# Swapping side chains on a ferredoxin minibinder

The target is ferredoxin from Lactobacillales.

Target sequence: MTLYAKVQQDACIACGLCQLAAPSLFSYDVNGIASYAPDHNTGSQPVADVAQVAFKLAYTRCPTHAIKRSNQPFPAPTPPRRPEL

Starting binder sequence: DLAYLRLFDENVARLRGAGGSAEDRLRELERILAENGIRVPMKISERRLRSMSLREIVREMRREMKAVKAKSPEQEMIARNVFAAFLNVYLDQ

Backbone model:
Amino acid sequence: MTLYAKVQQDACIACGLCQLAAPSLFSYDVNGIASYAPDHNTGSQPVADVAQVAFKLAYTRCPTHAIKRSNQPFPAPTPPRRPEL
Amino acid sequence: DLAYLRLFDENVARLRGAGGSAEDRLRELERILAENGIRVPMKISERRLRSMSLREIVREMRREMKAVKAKSPEQEMIARNVFAAFLNVYLDQ
Repeated sequence: MTLYAKVQQDACIACGLCQLAAPSLFSYDVNGIASYAPDHNTGSQPVADVAQVAFKLAYTRCPTHAIKRSNQPFPAPTPPRRPEL
Repeated sequence: DLAYLRLFDENVARLRGAGGSAEDRLRELERILAENGIRVPMKISERRLRSMSLREIVREMRREMKAVKAKSPEQEMIARNVFAAFLNVYLDQ
């Protein structure tokens, strides 16, 4: 039921299909690379119920499968801690 | 627009119908581009495709699209559509 989304941007061909299918969910930068807009592509905010049909269309039509989905929030990367010495 | 989506579906169908090999589909890709007056400065062989990660293929194709944009933004939109269709068919294999 709960669904999270994130774009793997290095797999994005910048085709624009996801924005046509789900304009409320995806934005693109100057090079046409898609982002999941509601959470700034962090994967931390669920897809709203009203948007799930449009999301599934965008997800299914993505030519390179760059749109990722999960039942849990996507993890944030933990930066490596450098020794103070 | 719906015209962009219809063009994408049409290109996917052409590329699926071109033959069983990635080489046949690359030739059809070049033919579609040529029908639209688009020249691709770099050729990608089936052998080269098989040696490349998805990230590398995407990077090379975006480079080609940028070169098309420098000549014609309208043609870049068409090239972007055709390259996306090609990758969709290639990855479904």

All structures and binding outcomes here are computed predictions, and none has been checked by experiment.

## 1. L87H

L87, on the binder's fifth helix, rested against target I13 and T64. With histidine there, the binder was predicted to bind worse. The mutant could not be placed reliably, so its contacts are unknown, but a polar ring may be a poor partner for the hydrocarbon of I13.

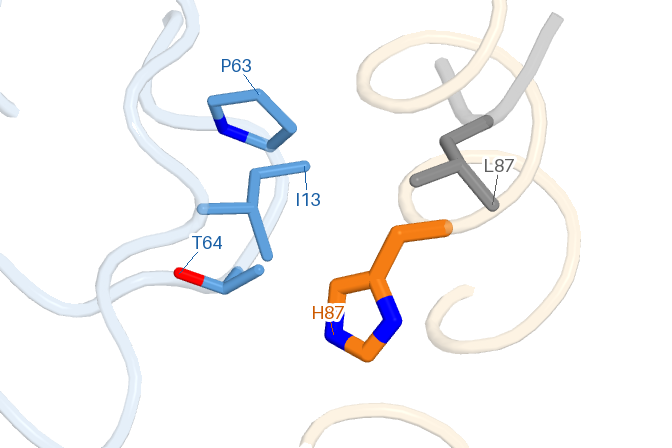
L87H beside target I13, P63 and T64, with the old side chain gray, the new one orange and target residues blue. Each close-up shows one of several predicted models, with close polar atoms joined by dashes; some don't hold up in repeat predictions, and the text doesn't count them.

## 2. R62W

Binder R62, on helix 4, lay against target I13 and I33. Our model estimated that tryptophan diminished binding. No trustworthy pose emerged. A broad, rigid ring may not fit where a slender, flexible arginine did.

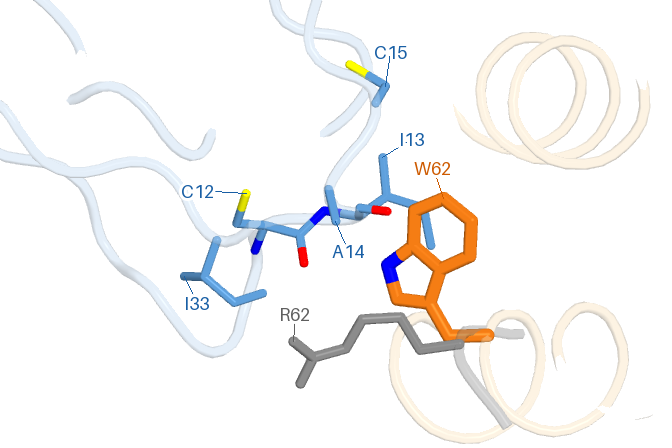
R62W laid onto the parent's pose, near target I13, A14 and I33.

## 3. D1Y

D1, in the binder's opening loop, only grazed target L20. Tyrosine there yielded a predicted binder about equal to the parent, and the swap was not kept. The ring settled against target L20 and A21, but extra contact at a presumably mobile chain end seemed to count for little.

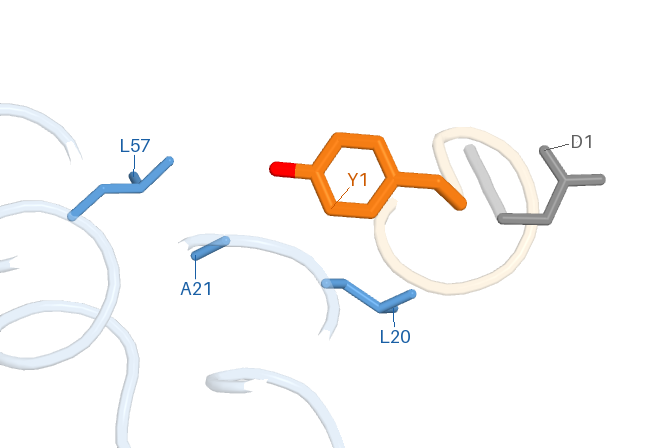
D1Y near target L20 and A21.

## 4. R62F

Phenylalanine replaced the binder arginine that leaned on target I13 and I33. The mutant was expected to bind worse, and its placement was uncertain. Two isoleucines might look like good company for a nonpolar ring, yet hydrophobicity alone was evidently not enough.

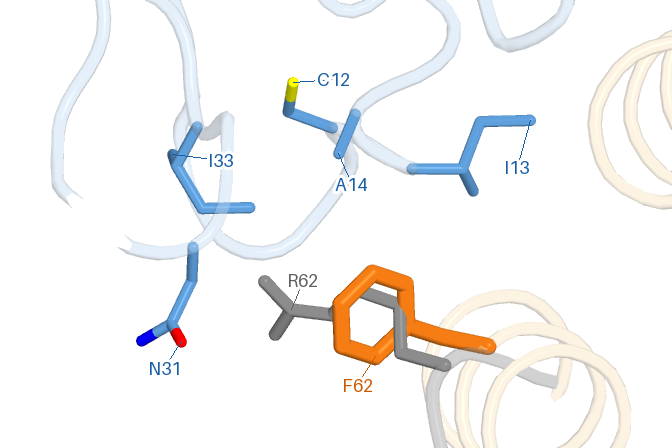
R62F with target I13, N31 and I33.

## 5. R62Q

Glutamine, polar but shorter and uncharged, took arginine's place beside target I13 and I33. Our model estimated that binding fell. Again there was no dependable pose. Because a flexible side chain had also fallen short, arginine's length or charged tip probably mattered.

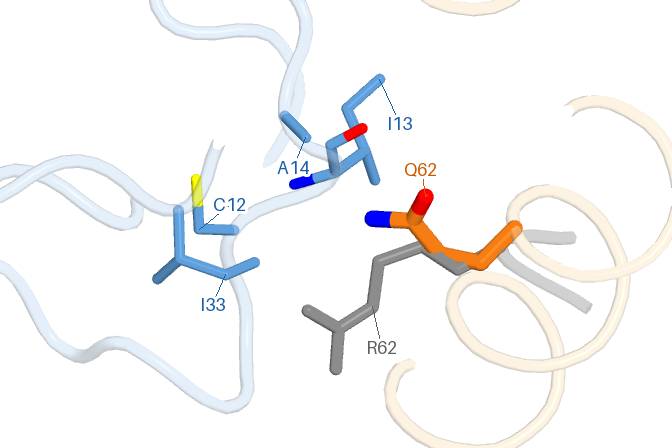
R62Q with target C12, I13 and I33.

## 6. Y4L

Y4, on binder helix 1, hydrogen-bonded to the backbone of target C15 and touched target L17 and L20. Leucine yielded a tighter predicted binder, which became the parent.

L4 retained only the L20 contact. Elsewhere, binder L5 reached target A21 and binder F8 reached target R61, while binder R55 lost its packing against target D10 and binder R80 let go of target A14. In this pose, binder R62 also hydrogen-bonded to the backbone of target Q9 and C12. The smaller side chain may have let the binder settle differently, repaying the loss of tyrosine's hydrogen bond.

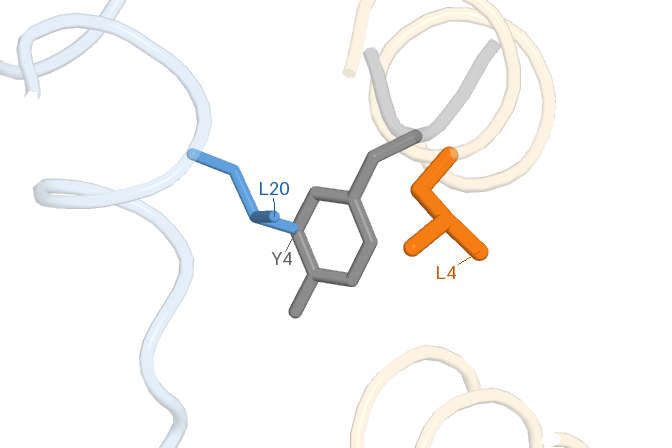
Y4L beside target L20, with the old binder laid onto the new pose.

## 7. L87Y

In the new parent, binder L87 touched target I13, P63 and T64. With tyrosine there, the binder was predicted to bind about equally well, and leucine stayed.

Y87 merely brushed target P63. Binder M61 gained contact with target T64 and binder D92 hydrogen-bonded to target H65, while binder V58 and A84 lost target I13 and C15, respectively. These shifts may have cancelled out. The contacts do not explain why tyrosine was tolerated when histidine, on the earlier parent, was not.

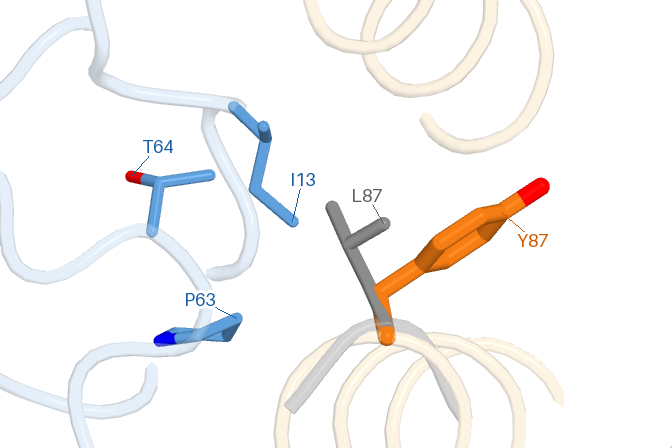
L87Y with target I13, P63 and T64.

## 8. R62Y

Binder R62 now combined packing against target I13 and I33 with hydrogen bonds to the Q9 and C12 backbone. Our model estimated that tyrosine weakened binding.

Y62 touched target I13, A14 and I33 and hydrogen-bonded to the backbone of N31. Binder R55 and R80 regained some earlier contacts, and binder F8 traded target R61 for P63. The bonds to target Q9 and C12 were gone, suggesting that a hydrogen bond elsewhere was no substitute.

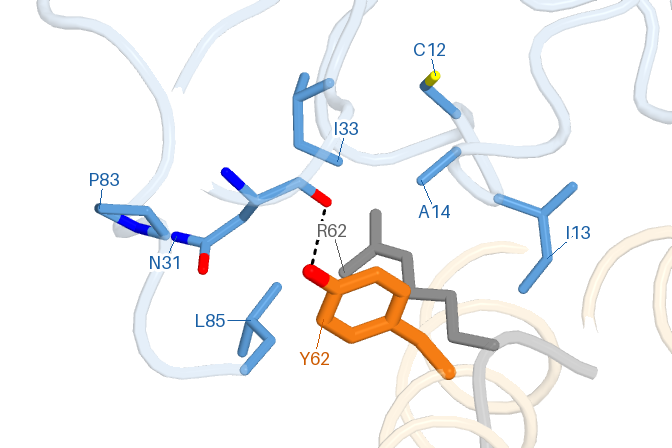
R62Y among target C12, I13, A14, N31 and I33.

## 9. R62M

Methionine replaced the binder arginine that spanned target I13 and I33 and bonded to Q9 and C12. The swap yielded a far looser predicted binder, with no credible pose. Methionine resembles arginine's flexible stalk but lacks its hydrogen-bond donors, which may account for the loss.

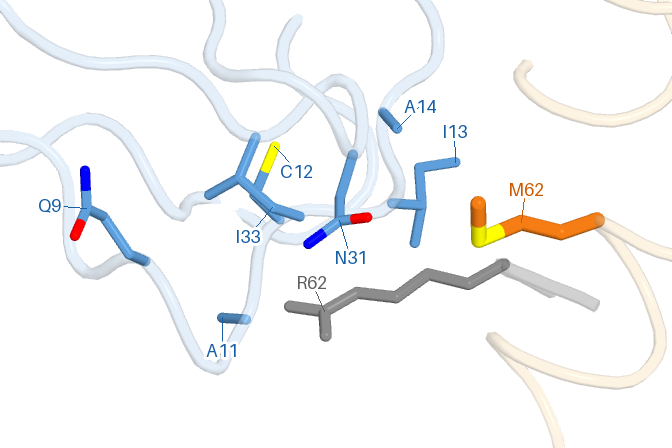
R62M with target Q9, C12, I13 and I33.

## 10. V58N

V58, on binder helix 4, nestled against target A11 and I13. With asparagine there, the binder was expected to bind far worse. Its position on the target could not be resolved. An amide pressed against these nonpolar side chains would probably give up water without finding new hydrogen-bond partners.

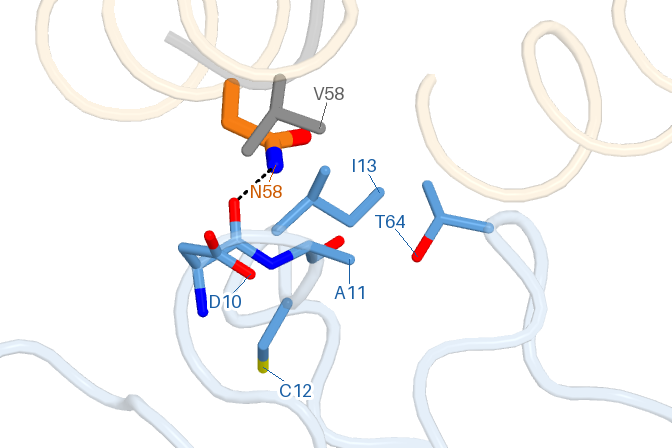
V58N near target A11 and I13.

## 11. N88K

N88, on binder helix 5, touched target P63. Our model estimated that lysine greatly boosted binding, and this mutant became the parent, carrying Y4L/N88K.

K88 kept the P63 contact, lay along target R61 and hydrogen-bonded to the backbone of target T60. Reach is the likely explanation: lysine's long hydrocarbon stalk can cover surface while delivering its amine to a backbone carbonyl. That apparently outweighed any repulsion from the positive charge of target R61.

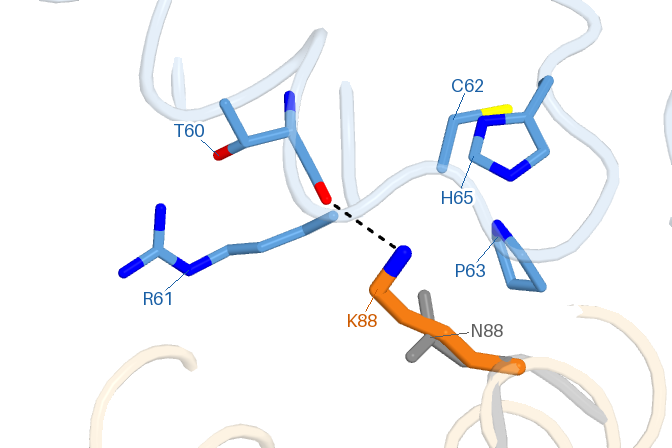
N88K with target T60, R61 and P63.

## 12. V58L

Leucine, one carbon larger, replaced the binder valine touching target A11 and I13. It yielded a much looser predicted binder.

L58 touched the same residues, but its neighbours suffered. Binder M61 and R62 both lost target I13, and R62 lost its bond to target Q9, although binder R80 regained target A14. The extra bulk may have wedged helix 4 away. Together with V58N, this suggested a site that needs a side chain both small and nonpolar.

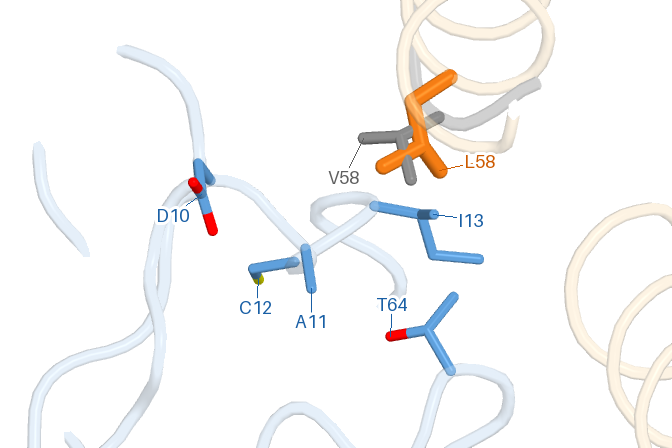
V58L near target A11 and I13.

## 13. R62E

Glutamate reversed the charge of binder R62, which bonded to the target's Q9 and C12 backbone and touched I13 and I33. The mutant was predicted to bind far worse.

E62 scarcely reached target I13. Binder V58 lost target A11 and binder M65 lost target I13 and C15, and new contacts from binder L5, L54 and R80 did not compensate. A carboxylate cannot donate hydrogen bonds to backbone carbonyls, and nearby target D10 may also have repelled it.

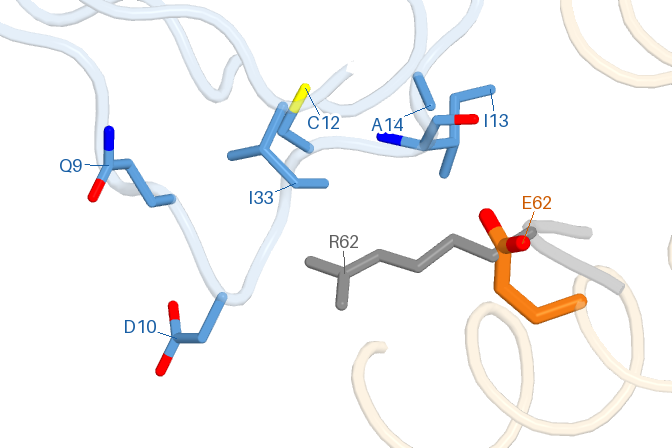
R62E with target Q9, D10, C12 and I13.

## 14. R62M

Methionine was tried again, now on the parent containing K88, where binder R62 still held target Q9, C12, I13 and I33. Our model estimated that binding diminished.

This time there was a pose to inspect. M62 kept target I13 but lost I33 and the backbone bonds, while binder M61 lost target I13 and binder M65 lost target C15. A greasy stalk seemed to do only part of arginine's job.

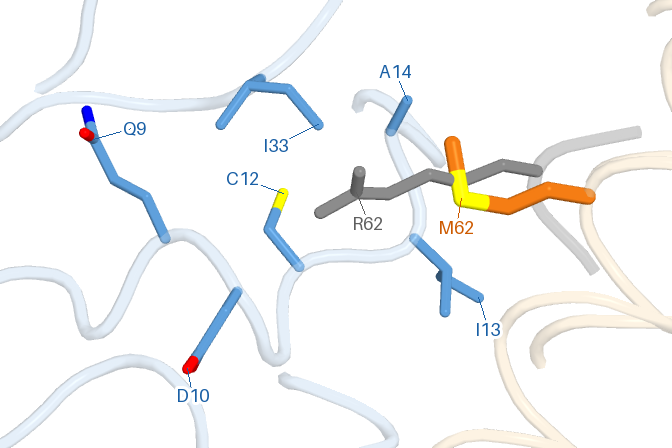
R62M with target Q9, C12, I13 and I33.

## 15. R62N

Asparagine put a short amide where binder R62 had stretched to target Q9, C12, I13 and I33. It yielded a far looser predicted binder.

N62 made only glancing contact with target I13, and binder V58 and M65 lost the same contacts as with glutamate. Gains elsewhere, including a salt bridge from binder R55 to target D10, did not rescue it. Asparagine can donate hydrogen bonds but was probably too short to make them here.

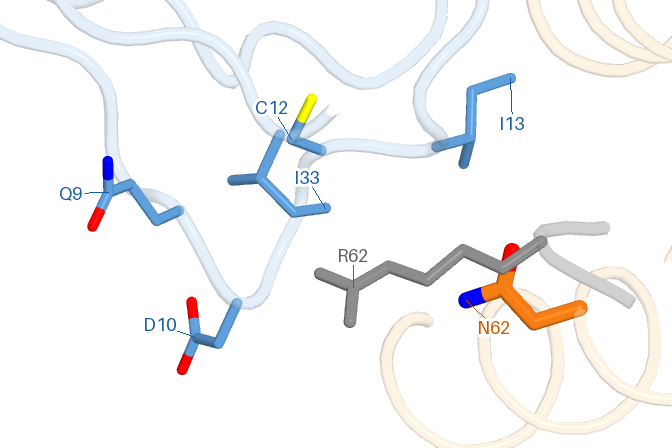
R62N with target Q9, C12, I13 and I33.

## 16. L4Y

Binder L4, which touched target L20, was returned to tyrosine with K88 still in place. The mutant was expected to bind far worse.

Y4 recovered target L17 and its bond to the C15 backbone, and binder L5 also reached target L17. Over on helix 4, however, binder M61 and M65 lost target I13, and M65 lost target C15. As trial 6 had hinted, tyrosine's local gains seemed to cost a better fit elsewhere.

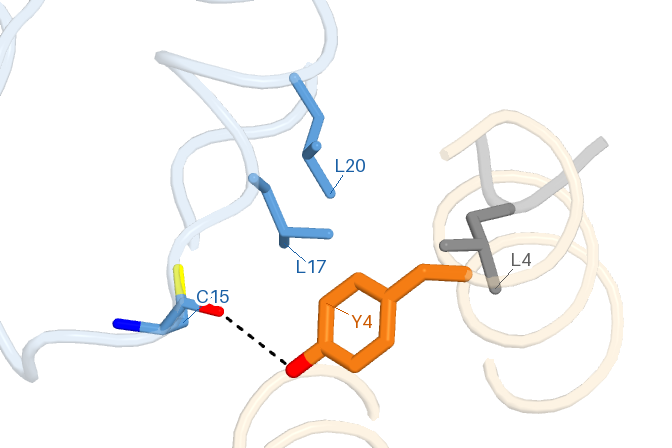
L4Y with target C15, L17 and L20.

## The final design and what the target wants

The best design was Y4L/N88K, from trial 11. It was predicted to bind far better than the starting binder, with a confidently modelled interface.

Final binder sequence: DLALLRLFDENVARLRGAGGSAEDRLRELERILAENGIRVPMKISERRLRSMSLREIVREMRREMKAVKAKSPEQEMIARNVFAAFLKVYLDQ

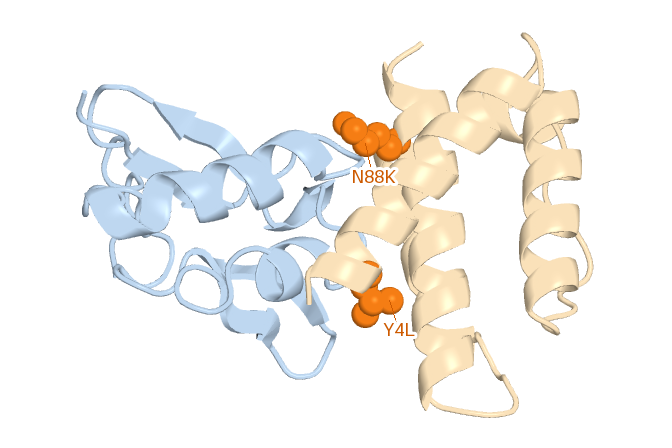
The final complex, with the target pale blue, the binder pale orange and the side chains changed by Y4L/N88K as orange spheres.

The predictions favor a close nonpolar fit around target I13, supplied by binder V58, M61, M65, L87 and the stalk of R62. Binder position 58 preferred valine to a larger or polar residue. Position 62 preferred arginine to every alternative, probably because it both covers target I13 and I33 and donates hydrogen bonds to the Q9 and C12 backbone. Position 87 tolerated tyrosine but disfavored histidine.

Near target T60, R61 and P63, the predictions favor a long hydrogen-bond donor, the lysine at binder position 88. Beside target L20, they favor leucine over tyrosine at binder position 4, while a ring at position 1 added no clear benefit. Binder F8 against target L17 and R61, and the salt bridge from binder D9 to target R61, also featured in the final interface but were never varied.

The swaps to avoid, by these predictions, are those that replace binder R62 or loosen helix 4's hold on target I13, even when they add contacts elsewhere.